Scientist: What is the target?

Colleague: Ribonuclease VapC from Candidatus Uhrbacteria, possibly just one domain of it. The site is mostly helical, with adjoining loops, and mixes hydrophobic and charged side chains.

Scientist: The target sequence is: MTYLLDTDVVIDHLRKRQRLHDEVIATGCGISMLSWGELAYGAQKSSFPETSMAVVDDFLRENGVALVELSREIMRAYAHERARLEKKGEGLDQFDLLIAATALAHSLILVTRNTKHFSRIEGLRLAGE

The starting design, a 63-residue minibinder, is: QSLFDYFSKLSDDELIFYAKKYFKEKNEKIYLILYNVLKSKGYEVYSDFLYIVFFDNFDEFNN

Folding the sequences together gives this model.
């Protein structure tokens, strides 16, 4: 697994606004538990909740997208970056911090539409795809 | 379920017609049956077949 997909790139792919590169999927990708939760929340609010959830689940299964569970290693990275950014007055949303911490703990490249937002996190590799 | 069996016997063109119809009518219960029928027929690349009907509606949950 090389890439961690942020919620926004998964949504853009599913809506055909901007599709994921075939190489990202073929090389190996996952989503964090936080992104899964955001997708599930969006499905629950949609006009077609059960169908929307089925689409998300089928996307993950059909493309071999791993679901990265929370772990102590992720939470350590989260705590470290949260404390560091708070000392600098540069706090980020906790969901974004946990997504970034997932990528840091697993040495993954975060694929996001919001690279400027995540650039404040030291050591995080980013792709704008 | 008898509606699943009815749809399972239809051609792909007929299934697409009904999927568009029930999507437009906002009838999720029947639309989900159609989604599962198409999946059971081996259309595992849902983006190629059901994308047009479903993913245009996906914008509503972000607005």
């Amino acid at each position: 697994m090389t890439y961690l997909l942020d919620t926004d790139v998964v949504i853009d792919h599913l809506r055909k606004r901007q599709r994921l590169h075939d190489e990202v999927i073929a090389t190996g990708c996952g989503i964090s538990m936080l992104s899964w939760g955001e997708l599930a929340y969006g499905a629950q609010k949609s006009s077609f909740p059960e169908t929307s959830m089925a689409v998300v689940d089928d996307f993950l299964r059909e493309n071999g997208v791993a679901l990265v569970e929370l772990s102590r290693e992720i939470m350590r990275a989260y705590a470290h970056e949260r404390a560091r950014l708070e000392k600098k007055g540069e706090g980020l949303d906790q969901f974004d911090l946990l997504i970034a911490a997932t990528a840091l703990a697993h040495s993954l490249i975060l694929v996001t539409r919001n690279t400027k937002h995540f650039s404040r996190i030291e050591g995080l590799r980013l792709a704008g795809e | 379920q008898s509606l699943f069996d009815y749809f399972s016997k239809l051609s792909d063109d007929e299934l697409i017609f009904y999927a568009k119809k029930y999507f437009k009518e906002k009838n999720e219960k029947i639309y989900l049956i159609l989604y599962n029928v198409l999946k059971s027929k081996g259309y595992e690349v849902y983006s190629d077949f059901l994308y047009i009907v479903f993913f245009d509606n996906f914008d509503e949950f972000n607005n």

How do they meet?

Colleague: Every structure and binding effect here is a prediction, since none of these binders has been made or tested. Binder F23, K26, E28 and Y31 gather around target F48. Binder Y35 and K39 reach target D58, while binder Y51 rests against target R15 and K16. Each variant is compared with the incumbent, the best design so far.

Scientist: What happens with Y31R, L32V and E44A?

Colleague: That variant ranks worse. In the starting design, Y31 lies against target F48 and T51, L32 touches T51, and E44 has no regular partner. The variant cannot be placed reliably, so I can only infer that losing the ring or shortening the leucine loosens the fit.

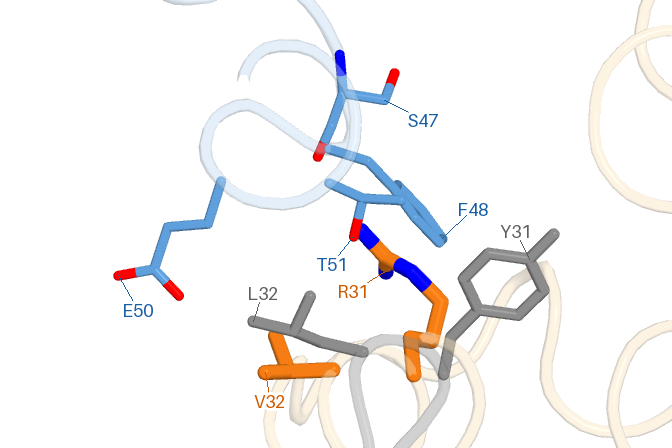
Y31R and L32V on the earlier pose near target F48 and T51, with old side chains gray, new ones orange and target residues blue. These views use one predicted model apiece and draw its polar contacts as dashes; some don't hold up in repeat predictions, and the text doesn't count them.

Scientist: And Y22E, F23Y and Y46W?

Colleague: The ranking hardly moves, and the starting design stays. Position 23 keeps its ring against target F48, which position 22 still only grazes. Where Y46 has no steady partner, W46 meets target H13, K16, Q18 and R19 in a shifted pose. Binder Y51 loses target R15, however, so gains and losses may cancel.

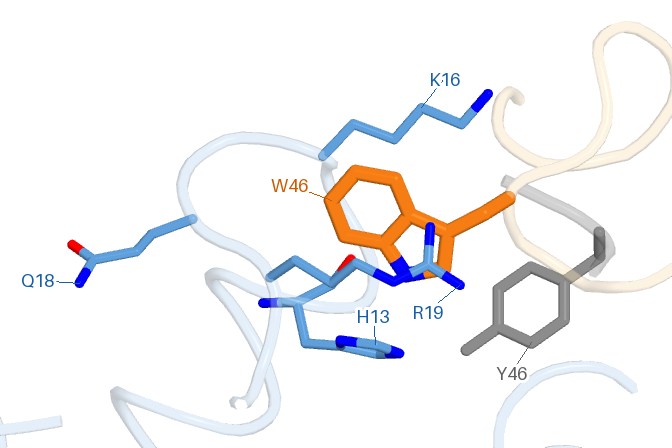
Y46W near target H13, K16, Q18 and R19, with the old binder laid onto the new pose.

Scientist: What about Y35A with F61D?

Colleague: A predicted loss. Y35, on helix 3, covers target A54 and V55 and hydrogen-bonds to D58, which alanine is too small to do. That is the likelier cause, as F61 has no consistent contact here, but the variant's pose is uncertain.

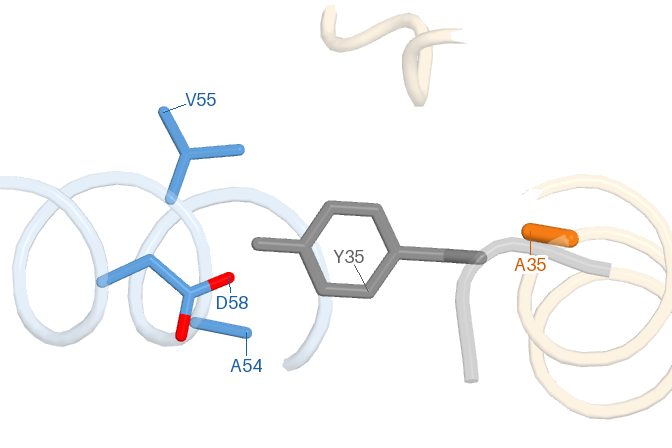
Y35A near target A54, V55 and D58.

Scientist: S47E and N57D?

Colleague: They rank about level, and neither is kept. Binder S47, in a loop, only brushes target K16 and R19, and N57 has no steady partner. Glutamate might suit those basic neighbors, but no dependable pose shows a pairing.

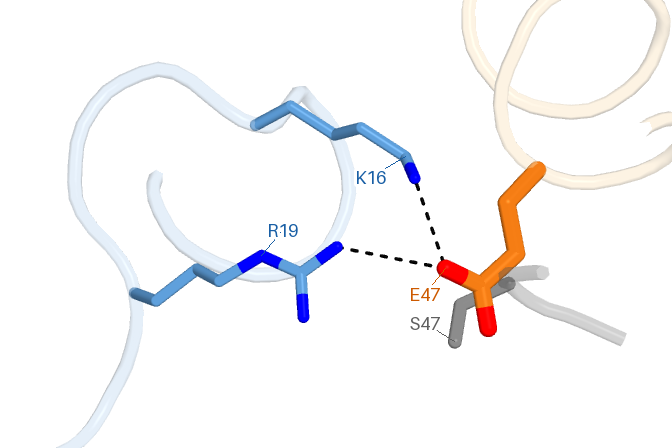
S47E near target K16 and R19.

Scientist: How do Y35D, F54Y and F55M fare?

Colleague: The modelled interaction gets weaker. Aspartate removes the Y35 ring and could put negative charge near target D58. On helix 4, F54 touches target V55, while F55 has no regular contact. With the new pose unresolved, the blame cannot be divided.

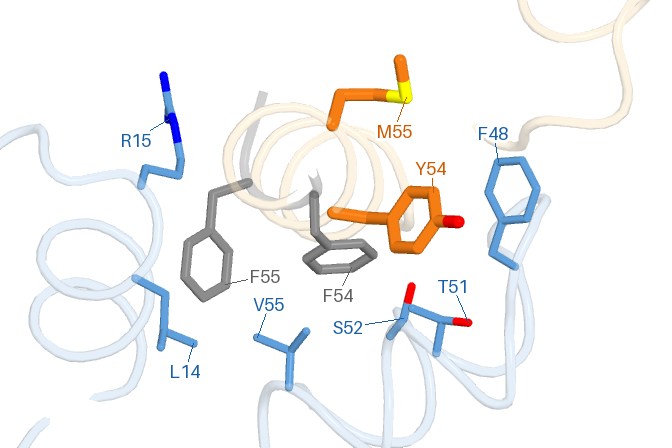
F54Y and F55M near target L14, R15, F48, T51, S52 and V55.

Scientist: What of E44T with D59E?

Colleague: This pair ranks better and becomes the incumbent. Unlike E44, T44 settles against target E62. The pose shifts, binder V45 hydrogen-bonds to E62 through its backbone, and binder Y46 reaches target H13. Removing a negative charge may let this loop approach E62. Position 59 has no steady contact before or after, though its contribution is not isolated.

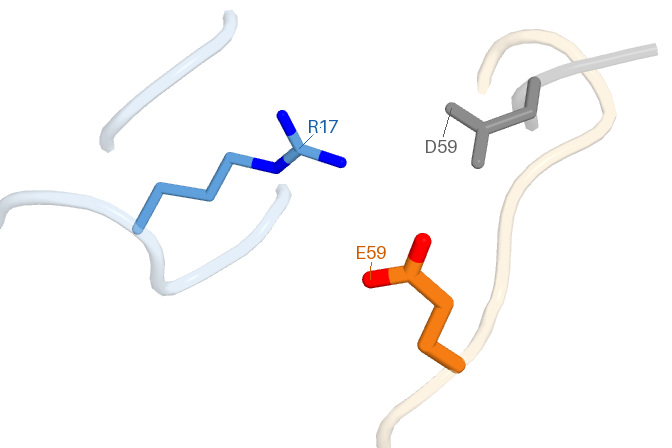
D59E near target R17, with the old binder laid onto the new pose.

Scientist: Y22L, Y31K and Y43W?

Colleague: Predicted affinity is much lower, with no trustworthy pose. Y22 and Y43 only skim target F48 and E62, respectively, whereas Y31 sits against F48 and T51. As with arginine earlier, a flexible, charged chain may be a poor substitute for that ring.

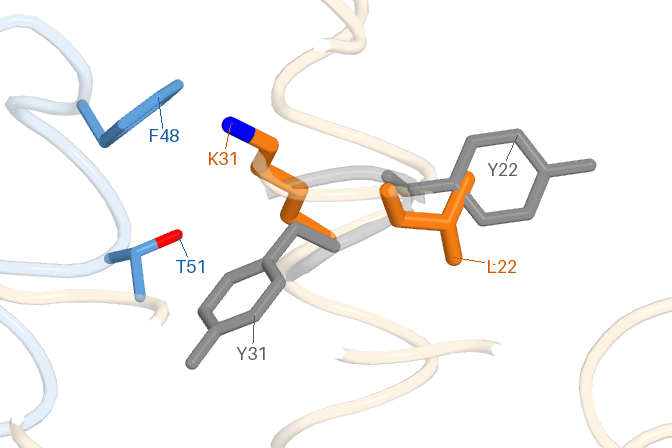
Y31K and Y22L near target F48 and T51.

Scientist: And K26N with L32F?

Colleague: They rank far worse. K26 lies at the fringe of target S47 and F48, while L32 fits against E50 and T51. Phenylalanine might crowd that spot, but the variant's placement is too uncertain to tell.

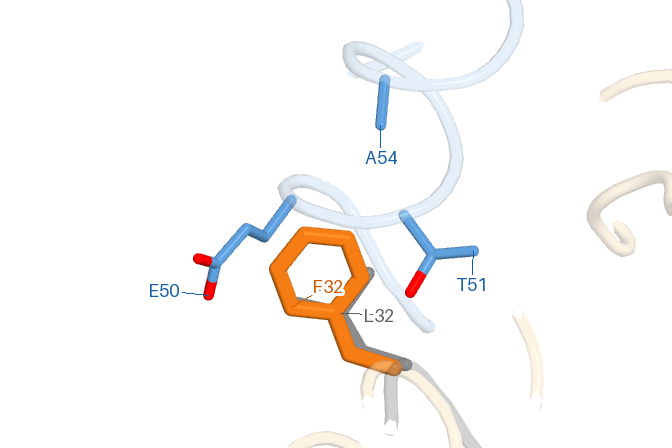
L32F near target E50, T51 and A54.

Scientist: What do F54I and F55W do?

Colleague: They bring a large predicted loss. In this incumbent, F54 contacts target L14, R15, S52 and V56, and F55 contacts I11, L39 and G42. Reshaping both side chains plausibly spoils that largely hydrophobic fit, though no reliable pose emerges.

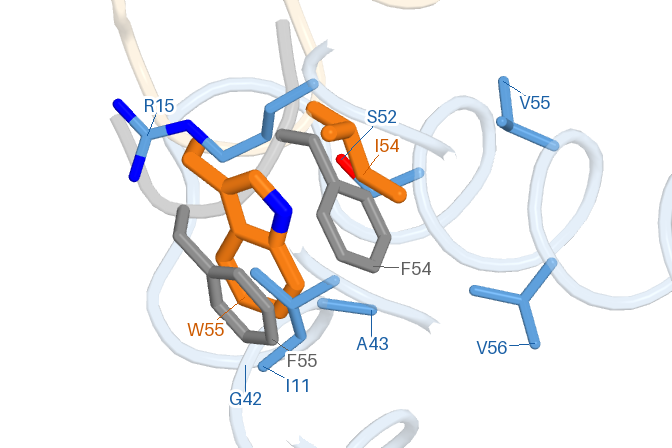
F54I and F55W near target I11, R15, G42, A43, S52, V55 and V56.

Scientist: E28L, Y31T and D56S?

Colleague: The set is computed to be strongly unfavorable. Binder E28 hydrogen-bonds to the backbone of target E50 and T51 and to the T51 side chain, which a leucine side chain cannot do. The Y31 ring also goes, as does D56, which hydrogen-bonds to target S47. Any of these could matter, and the new contacts are unknown.

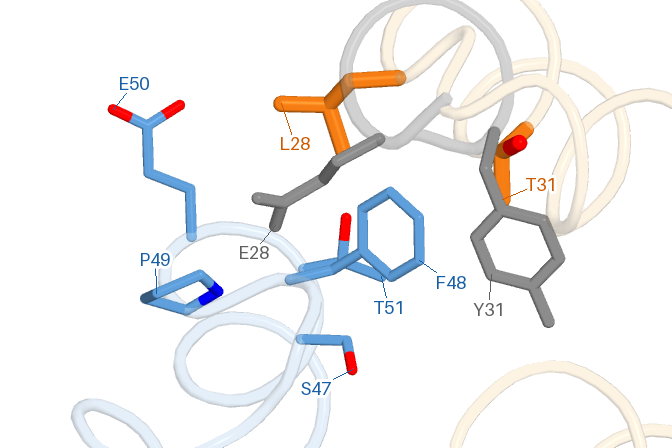
E28L and Y31T near target S47, F48, P49, E50 and T51.

Scientist: Suppose it is E28T with L32A?

Colleague: That ranks far worse, without a settled pose. E28 sits near the like charge of target E50, but threonine is probably too short to preserve its hydrogen bonds. Alanine also trims the side chain that meets E50 and T51.

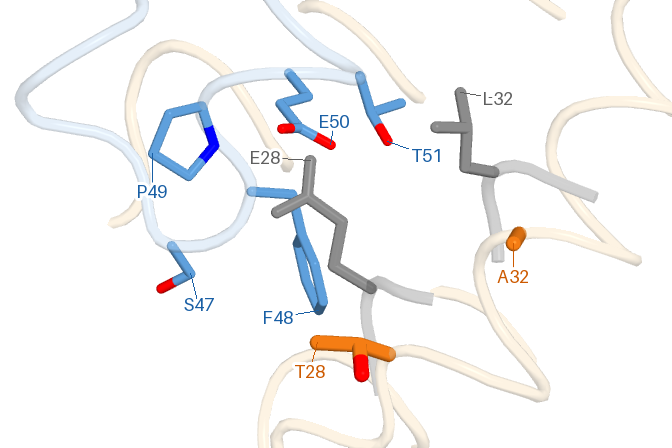
E28T and L32A near target S47, F48, P49, E50 and T51.

Scientist: How about K39R, N57L and F58L?

Colleague: The modelled interaction gets much stronger, making this the incumbent. K39 forms a salt bridge with target D58, while R39, with its broader charged group, bridges both D58 and E62, despite nearby R61. N57 only brushes target R15, but L57 lies against F48 and T51. L58 meets target V55, where F58 has no steady contact.

The pose shifts too: binder E59 pairs with target R15, binder E60 hydrogen-bonds to target S47, and F54 gives up target L14, S52 and V56. Better charge pairing and hydrophobic fit may both contribute.

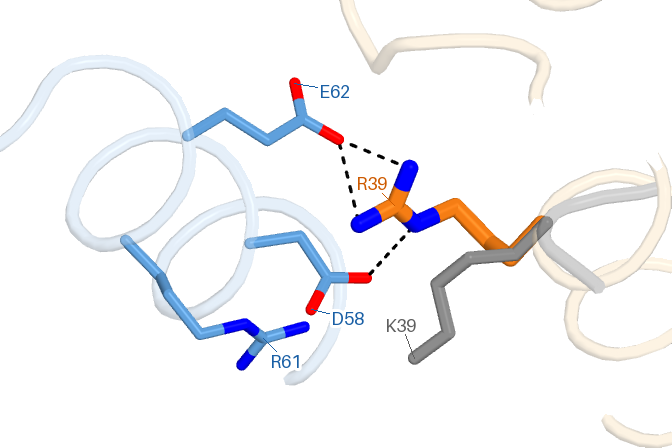
K39R near target D58, R61 and E62.

Scientist: Y31F and L57M?

Colleague: Predicted affinity drops sharply. F31 keeps the tyrosine's contacts with target F48 and T51. M57 keeps T51 but trades F48 for S52, binder L58 loses target V55, and binder F61 loses R15 and V55. Helix 4 seems less well seated, although the missing hydroxyl at 31 could also matter.

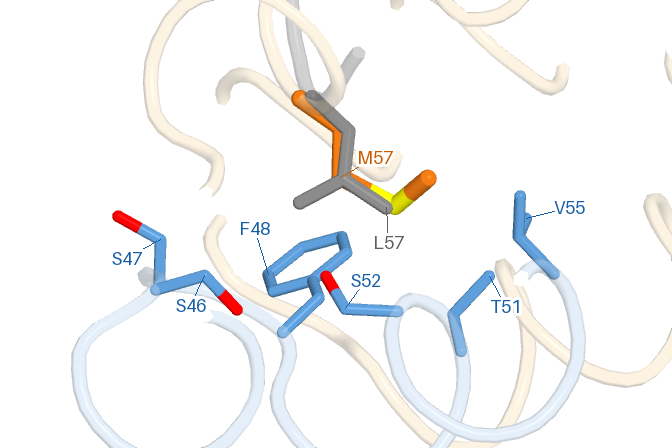
L57M near target S46, S47, F48, T51, S52 and V55.

Scientist: What about E28M, E59Y and N62Q?

Colleague: They rank much worse, and the pose becomes unreliable. Methionine cannot replace E28's hydrogen bonds to the target backbone, and tyrosine cannot replace E59's salt bridge with target R15. N62 is only marginally in contact, so I suspect the lost glutamates.

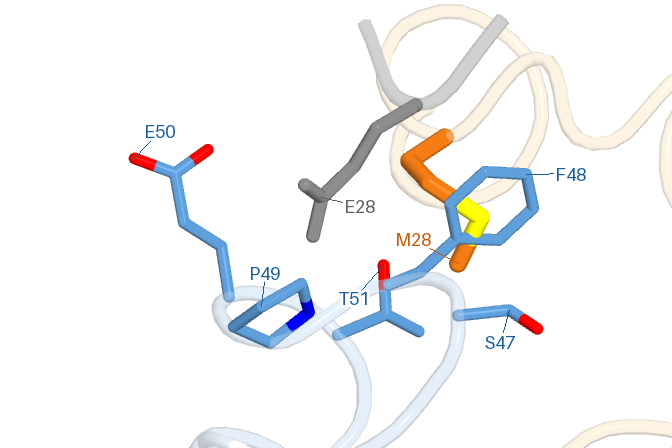
E28M on the earlier pose near target S47, F48, P49, E50 and T51.

Scientist: And F55K with N62G?

Colleague: A predicted gain, and both are carried forward. In the current pose, position 55 has no steady contact as either residue. N62, near the binder's end, grazes target I11, R15 and K45, and G62 grazes only I11. The contacts do not explain the improvement.

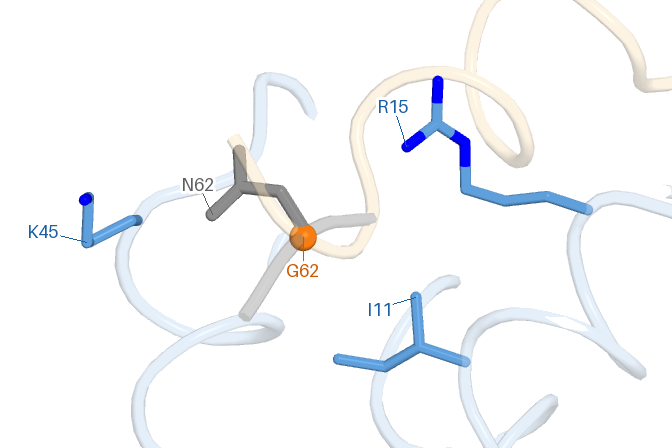
N62G near target I11, R15 and K45.

Scientist: V45F, L57T and E60Y?

Colleague: The modelled interaction gets far weaker. V45 contacts target D58 and E62, but F45 meets L14 and V55 instead. T57 keeps target T51 and adds a backbone hydrogen bond to S52, yet loses F48. Y60 touches target K45 and S46 without E60's hydrogen bonds to S47. Binder E59 also loses its salt bridges to target R15 and R17. New hydrogen bonds from Y46 and Y51 apparently cannot compensate.

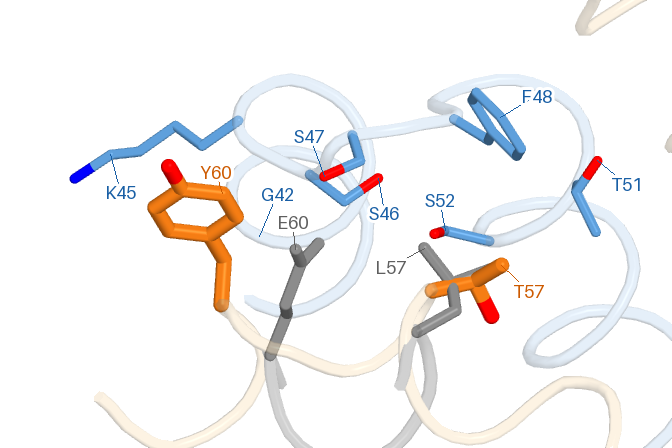
L57T and E60Y near target G42, K45, S46, S47, F48, T51 and S52.

Scientist: What comes of K26Y, L32D and L57T?

Colleague: A large predicted loss. K26 only skims target F48, but L32 and L57 both touch T51, and L57 also covers F48. Making both leucines polar probably undermines that patch, though there is no dependable pose to confirm it.

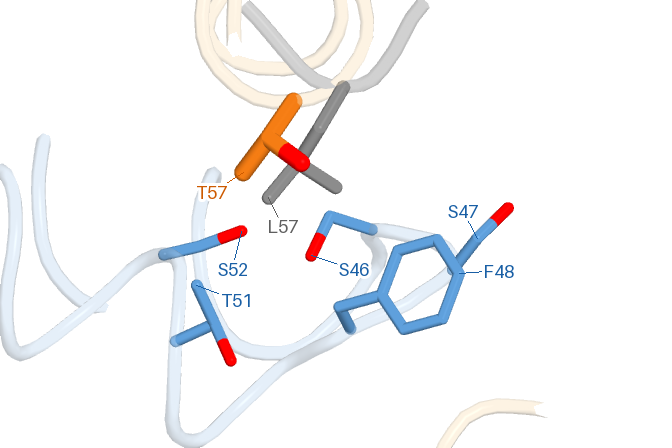
L57T near target S46, S47, F48, T51 and S52.

Scientist: And R39K, L58F and G62L?

Colleague: The ranking is essentially unchanged, so the incumbent stays. K39 keeps the salt bridge to target E62 but only touches D58. F58 adds target L14 to V55, and L62 meets I11, L14 and R15, where glycine hardly reaches. Meanwhile, E28 loses a hydrogen bond to target T51 and E59 its salt bridge with R15. Added hydrophobic contact may offset the polar losses.

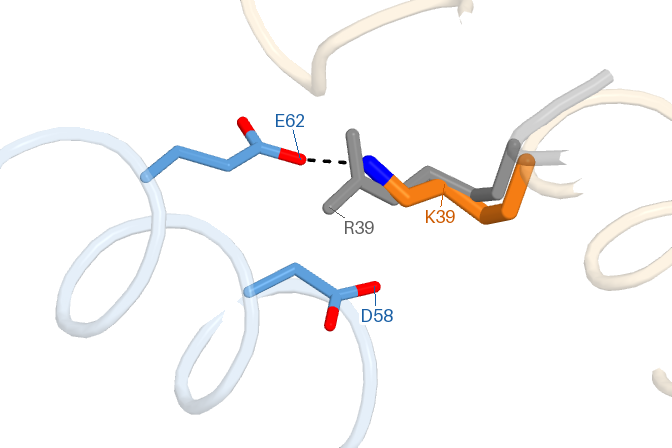
R39K near target D58 and E62.

Scientist: Which design is best overall?

Colleague: The one carrying K39R, E44T, F55K, N57L, F58L, D59E and N62G. It ranks far better than the start, and its interface is predicted with confidence.

Its sequence is: QSLFDYFSKLSDDELIFYAKKYFKEKNEKIYLILYNVLRSKGYTVYSDFLYIVFKDLLEEFGN

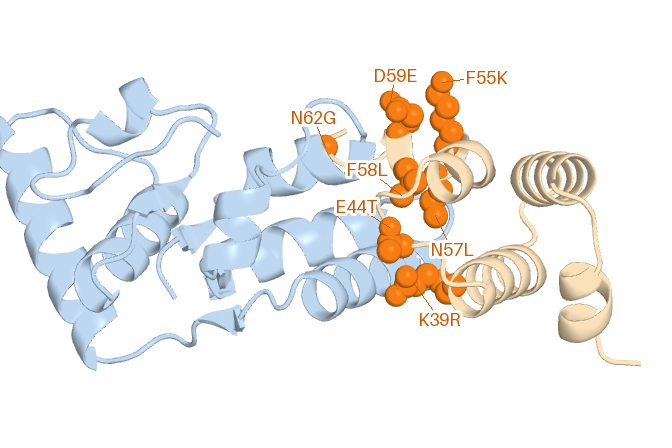
The final complex, with the target pale blue, the binder pale orange and side chains that differ from the start as orange spheres.

Scientist: So what does this target want from a binder?

Colleague: The predictions favor hydrophobic cover around target F48 and T51, from binder F23, Y31, L32 and L57, and over target V55, from Y35, L58 and F61. They favor hydrogen-bonding glutamates at 28 and 60, facing target T51 and S47.

Charges should complement the site. Binder R39 pairs with target D58 and E62, with uncharged T44 and V45 alongside, while binder D48 and E59 pair with the basic stretch from R15 to R17.

Since substitutions come in groups, individual preferences remain inferences. Still, the predictions argue against removing the glutamate at 28 or the tyrosines at 31 and 35, and against replacing the leucines at 32 and 57. Extra contacts alone bring no assured gain, particularly when existing hydrogen bonds and salt bridges are lost.